User: Which surface of the target, a Legionella HicB family protein, does this minibinder cover?

Target: MKKIYHGIAFECSALEDNGMYRGFCAFFFHNNQYSYVIKKSVSEIAETKEEAENQAVELAKNYIERGLF

Starting binder: NPPIAYTITVPAEVDDDGEPNPPLDVVLRAVTPARPSRGSFSDTELRLRPKGPMSRSELRAIIAKELPILEREAREEAAAAAQQ

Computed backbone of the complex, before any changes:
């Protein structure tokens, strides 16, 4: 699912690992010469895919607000 | 300061016949060595896809620019976890 928050485009997903799920977030940037994606893994794991994705979305929004890019 | 684990993958620009490969990702990955904390990311991966040919010198410049930023992010997360 692709989202835009404060002008920054990102996408979140989750992958299963040993019956648990880890969230991921990808931030998308580009210019005329190259595109680049910053992908970040959530430090906590969750019991469901939906939980893991929601964690990633909330962390991505918080990260954008903190201005760590 | 805990060490940061990272990898760099740079694909070949040409195949064995000398023909240009399609644009391929350059991957930098850093793993935050600090303990995981609530509200944090543990790994950062940068994938760069050139829109045309890009020299090894240009790739090195991008890597030199981005790697210290990834290291700084890891240090800031560790400092936040320590609750200064």
């Amino acid at each position: 699912m692709k989202k835009i928050y404060h002008g920054i485009a990102f996408e979140c997903s989750a992958l299963e690992d040993n019956g648990m799920y880890r969230g991921f977030c990808a931030f998308f940037f580009h210019n005329n010469q190259y595109s680049y994606v910053i992908k970040k893994s959530v430090s906590e794991i969750a019991e469901t895919k939906e939980e893991a994705e929601n964690q990633a979305v909330e962390l991505a929004k918080n990260y954008i607000e903190r201005g760590l890019f | 300061n805990p060490p940061i684990a990272y990898t760099i993958t740079v694909p070949a620009e040409v195949d064995d016949d000398g023909e240009p490969n399609p644009p391929l990702d350059v991957v930098l990955r850093a793993v935050t060595p600090a303990r995981p904390s609530r509200g944090s990311f543990s790994d950062t991966e940068l994938r760069l896809r050139p829109k045309g040919p890009m020299s090894r010198s240009e790739l090195r410049a991008i890597i030199a620019k981005e790697l210290p930023i990834l290291e700084r992010e890891a240090r800031e997360e560790a400092a936040a976890a320590a609750q200064q």

Model: It covers an exposed strand and the neighbouring helix. The binder's third strand pairs with target S35, V37, K39 and S41, while its helix reaches target Y34, K40, Y63 and R66. All structures and outcomes here are computed, not measured. Each trial changes the template, the best binder so far.

User: Does binding get worse or better with T44Y and E73V?

Model: Worse, the prediction says. Binder T44 hydrogen-bonds to target K40, and binder E73 engages target K40 and Y63. The variant has no reliable placement, and neither change can be blamed alone.

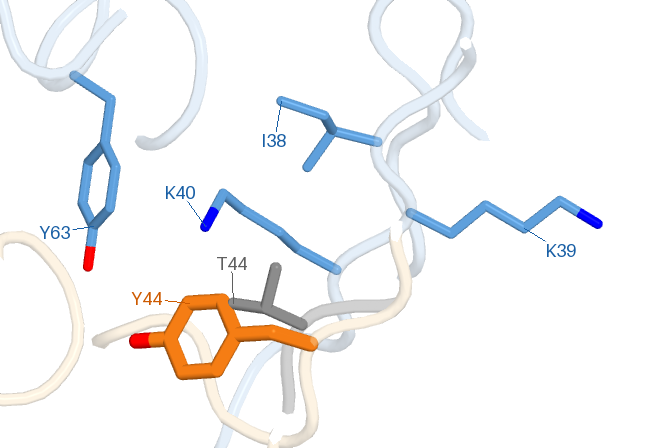
T44Y, old side chain gray and new orange, with target I38, K39, K40 and Y63 in blue. Throughout, dashed lines are the polar contacts of just the one model drawn; a bond that most other predictions lack is treated as absent in the text.

User: Quick check on L48W with R49P: gain, loss, or wash?

Model: A predicted loss. On the template's strand, L48 rests against target Y34 and Y36, and R49 pairs with target S35. Tryptophan may crowd the site or proline disrupt pairing, but the variant's position is uncertain.

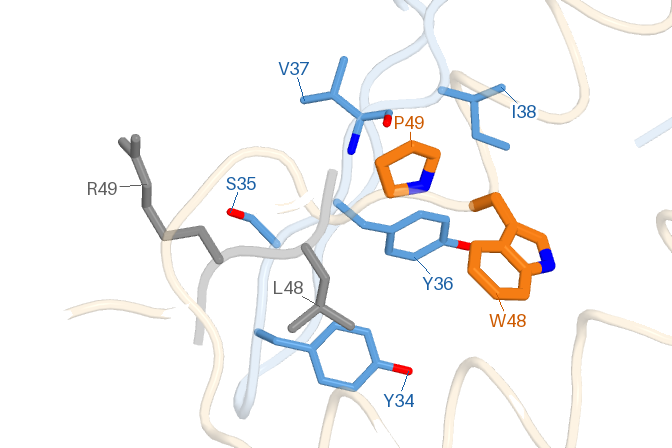
L48W and R49P overlaid on the earlier pose, beside target Y34 through I38.

User: With E66F and E77D, would binding suffer?

Model: No, predicted binding improves, and this becomes the template. On the binder helix, E66 has no stable partner, whereas F66 meets target Y34 and Y36, plausibly burying aromatic surface. The acid at binder 77 switches from target R66 to K40. Binder E73 and E76 pick up target R66, while the binder's loop loses hydrogen bonds to target S43. The two changes' contributions are inseparable here.

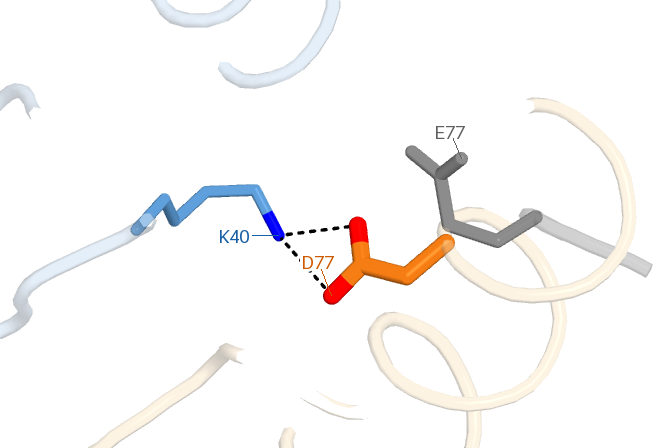
E77D near target K40, with the old binder overlaid on the new pose.

User: Does I69L strengthen, weaken or preserve binding?

Model: Preserves it, by this estimate, so the template stays. This helix position trades packing against target F69 for a glancing contact with target I38, and binder E76 loses its salt bridge.

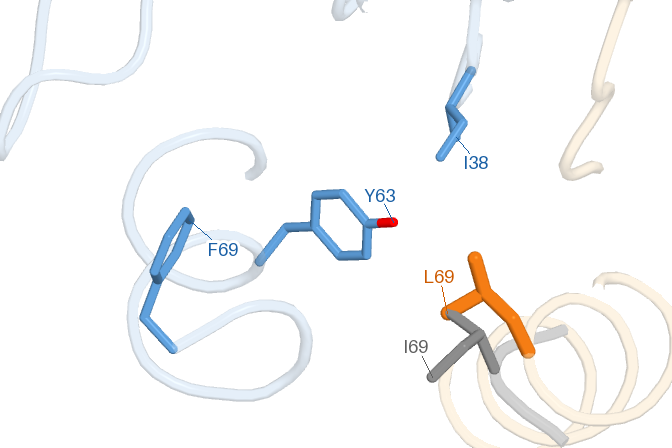
I69L with target I38, Y63 and F69.

User: Assume K51S is introduced. Is binding predicted to drop?

Model: No, it's predicted to stay about level, and K51 is kept. Serine gives up this loop's packing against target Q33 and Y34 but retains the backbone bond to Q33, which may matter more.

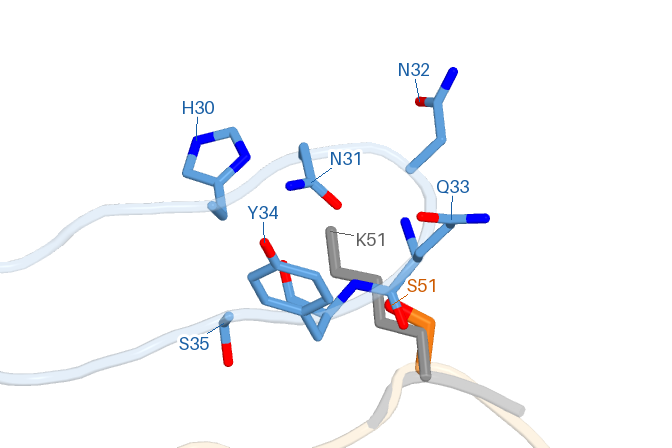
K51S beside target H30 through S35.

User: In the model, does E73D tighten or loosen the complex?

Model: It tightens the modelled complex and joins the template. The shorter helix acid still bridges target K40 and R66 and touches Y63. Both it and binder R72 now reach target L68, suggesting a closer fit with the charge pairing intact.

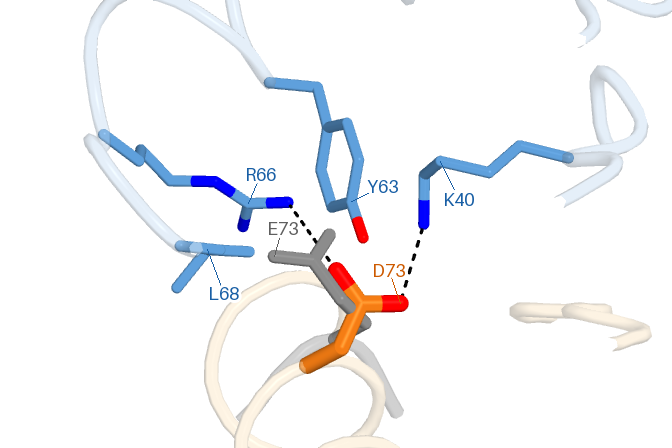
E73D among target K40, Y63, R66 and L68.

User: Is binding worse or better with D77H?

Model: Worse, as predicted. Binder D77 by now bridges both target K40 and R66, whereas histidine only grazes target K40, S41 and L59. Binder D73 also loses target R66 and L68. This basic patch probably prefers an acid to a mostly neutral ring.

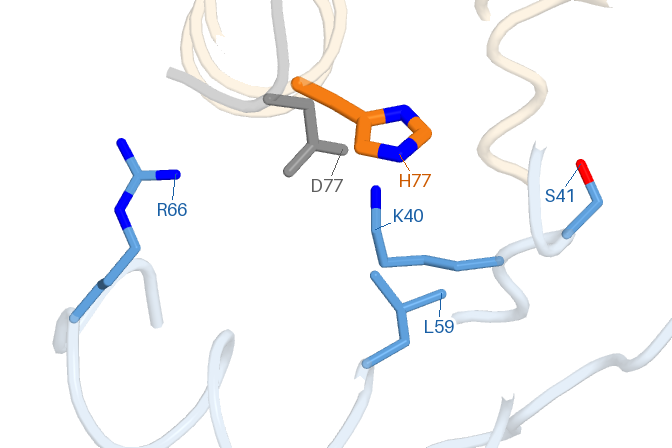
D77H with target K40, S41, L59 and R66.

User: F41H with L48G: gain, loss, or wash?

Model: A large predicted loss, with no dependable docking. In the template, F41 lies against target R22 and S43, and L48 against target Y34 and Y36. Both changes strip hydrophobic surface from the strand, so either could be responsible.

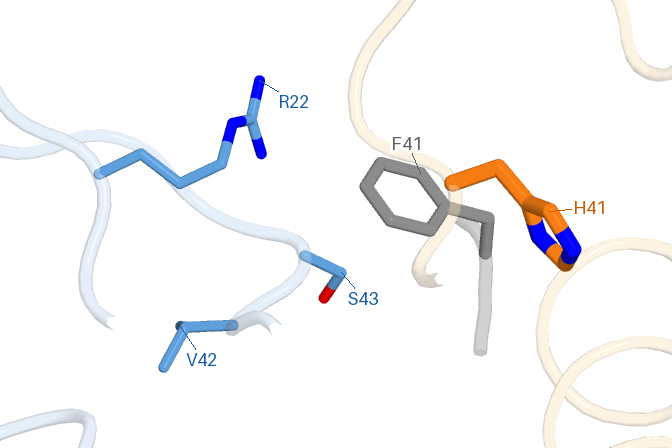
F41H near target R22, V42 and S43.

User: Would binding suffer with D43Y and E76L?

Model: No, it's expected to hold steady, and neither is kept. Binder position 43 retains its backbone bond to target S41 and adds packing there, while binder 76 still leans on target R66. Neither acid seems essential.

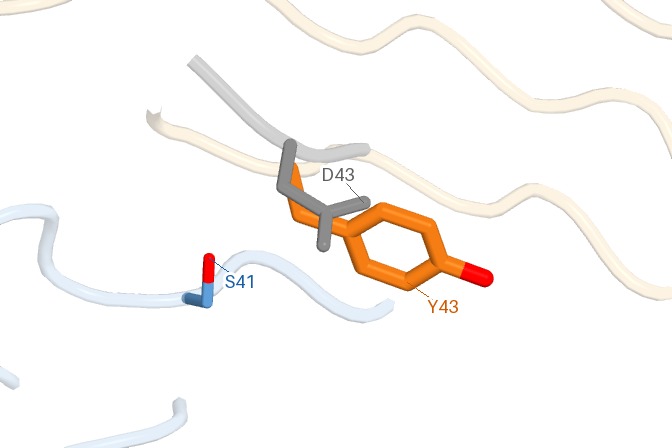
D43Y beside target S41.

User: What is your estimate for F66I: stronger, weaker or preserved binding?

Model: Much weaker, by this estimate. Phenylalanine spans target Y34 and Y36, but isoleucine reaches only Y36, and binder L46 loses target I38. The smaller, branched side chain apparently cannot cover both rings from the helix.

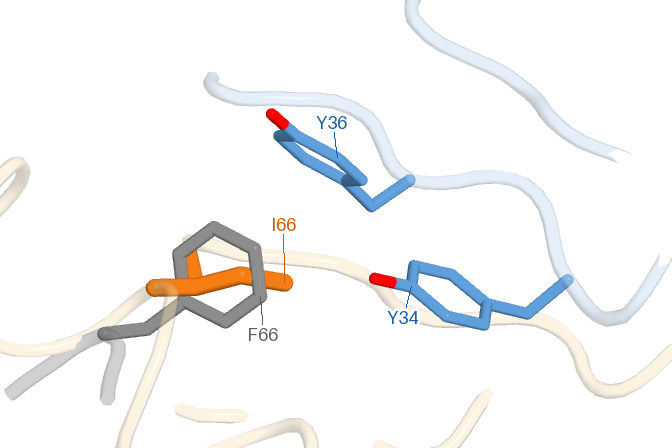
F66I against target Y34 and Y36.

User: Assume E45L and K51D. Is binding predicted to drop?

Model: Yes, it's predicted to drop sharply. Binder E45 pairs with the backbone of target K39, and binder K51 holds target N31, Q33 and Y34. The variant cannot be placed with confidence, leaving the cause unresolved.

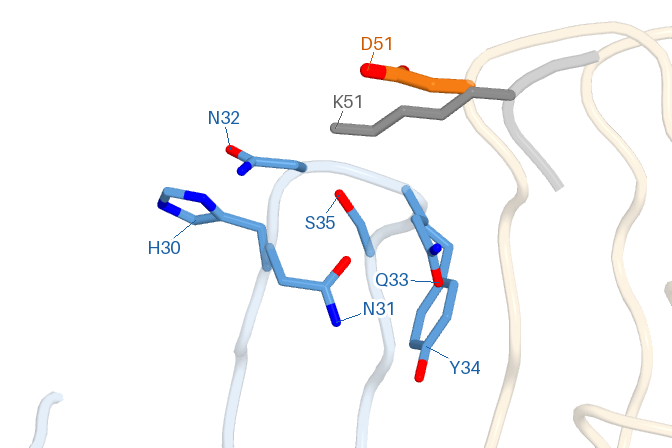
K51D beside target H30 through S35.

User: Do F41Y and E45A tighten or loosen the complex?

Model: They loosen the modelled complex greatly. Binder Y41 only brushes target S41, V42 and S43, where phenylalanine packs against R22 and S43. Binder A45 keeps its backbone bond, but binder L46 and L48 lose packing. Either change might unsettle the strand.

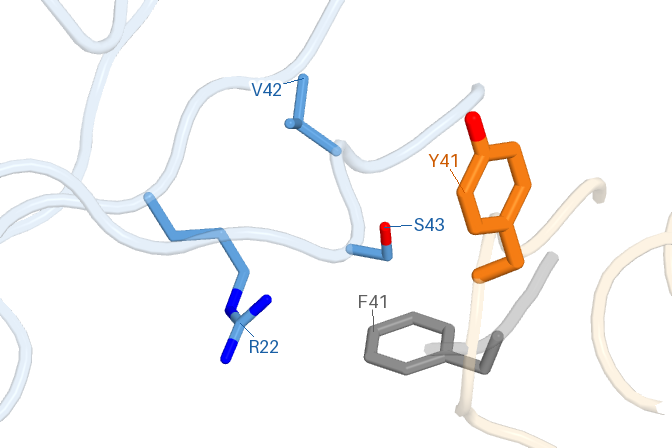
F41Y with target R22, V42 and S43.

User: Is binding worse or better with D43R and F66S?

Model: Far worse, in the prediction, with no trustworthy bound arrangement. Binder D43 pairs with target S41, and binder F66 covers target Y34 and Y36. Losing that ring fits the F66I trial, though arginine may contribute.

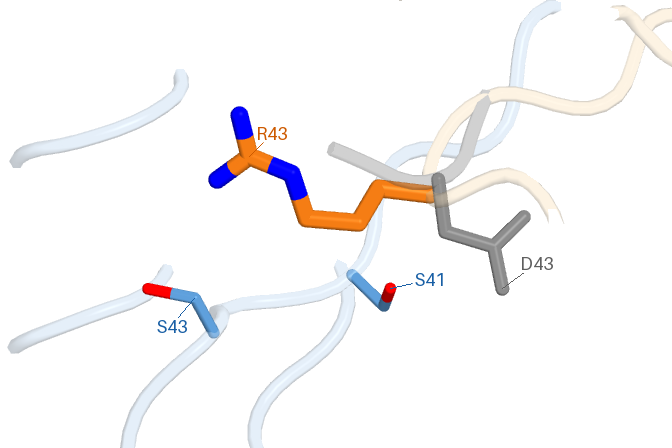
D43R near target S41 and S43.

User: T44Y alone: gain, loss, or wash?

Model: A large predicted loss. Tyrosine contacts target I38 and K40 but lacks threonine's hydrogen bond to K40. This strand position seems to suit a small polar side chain more than added bulk.

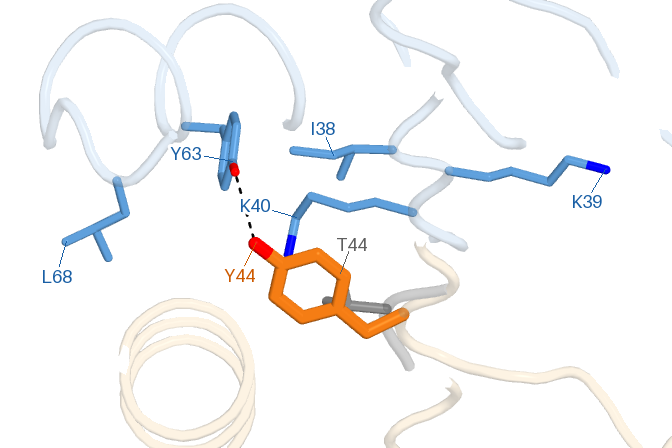
T44Y among target I38, K39, K40, Y63 and L68.

User: Would P50A with D73E hurt binding?

Model: Yes, predicted binding suffers badly. Binder position 50, ending the strand, skims target Q33 and Y34 either way. Binder E73 keeps target K40 but loses Y63, R66 and L68. That agrees with the earlier preference for aspartate, without clearing P50A.

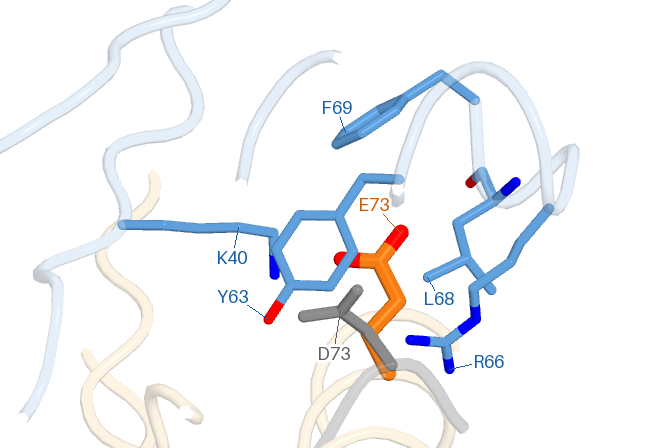
D73E with target K40, Y63, R66, L68 and F69.

User: Do I69L and E76A strengthen, weaken or preserve binding?

Model: They strengthen it, by this estimate, and both enter the template. Binder L69 settles against target L68, which isoleucine hardly reaches, and binder A76 maintains contact with target R66. Binder F41 loses its packing. I69L alone is neutral on an earlier template and E76A is untested alone, so credit goes to the pair.

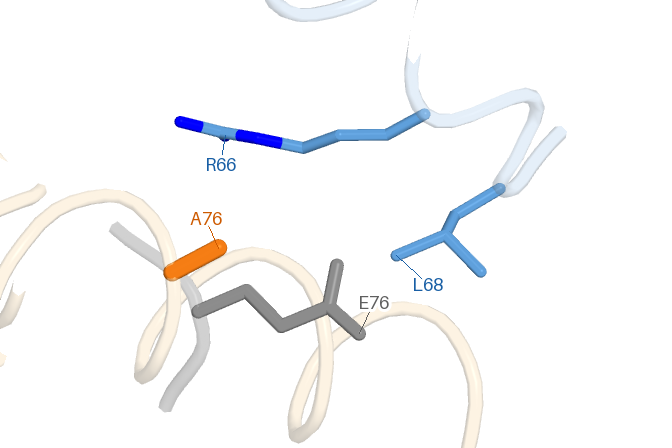
E76A near target R66 and L68.

User: Assume S42T and R56Y. Is binding predicted to drop?

Model: No, it's predicted to stay level, and the template stands. Binder strand position 42 loses only a faint contact with target K40, and binder helix position 56 has no consistent partner before or after.

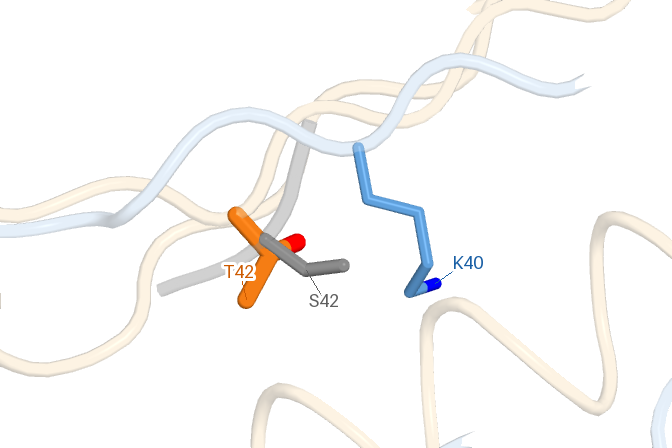
S42T beside target K40.

User: Do D43P and A80E tighten or loosen the complex?

Model: They loosen the modelled complex greatly. Binder P43 retains a backbone bond to target S41, binder helix position 80 stays unengaged, and binder L48 loses target Y36. Proline may distort the strand, but these contacts don't explain so large a drop.

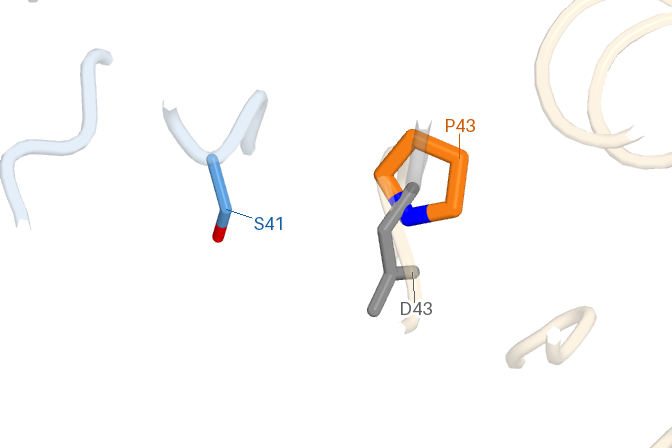
D43P beside target S41.

User: Which design comes out best?

Model: The one carrying E66F, I69L, E73D, E76A and E77D, predicted to bind far better than the start, with a confidently modelled interface.

Final binder: NPPIAYTITVPAEVDDDGEPNPPLDVVLRAVTPARPSRGSFSDTELRLRPKGPMSRSELRAIIAKFLPLLERDARADAAAAAQQ

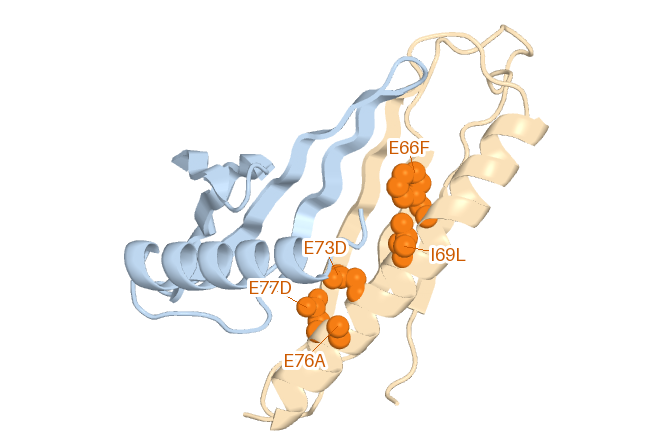
The final complex, target pale blue and binder pale orange, with changed side chains as orange spheres.

User: What does this target want from a binder?

Model: The predictions favor a strand whose positions 43, 45, 47 and 49 pair with the backbone of target S41, K39, V37 and S35, followed by a loop holding target Q33. They favor hydrophobic cover over target Y34, Y36 and I38, supplied by binder L46, L48, I62 and an aromatic ring at 66.

Target K40 and R66 are best met by short acids at binder 73 and 77, with binder T44 hydrogen-bonding to that lysine. Nearby, leucine at binder 69 and alanine at 76 are favored together against target L68 and R66.

The predictions disfavor tyrosine at binder 44, losing the ring at 66 and losing the acid at 77. Paired changes also suggest, less certainly, avoiding new prolines in the strand and replacements of binder F41 or L48.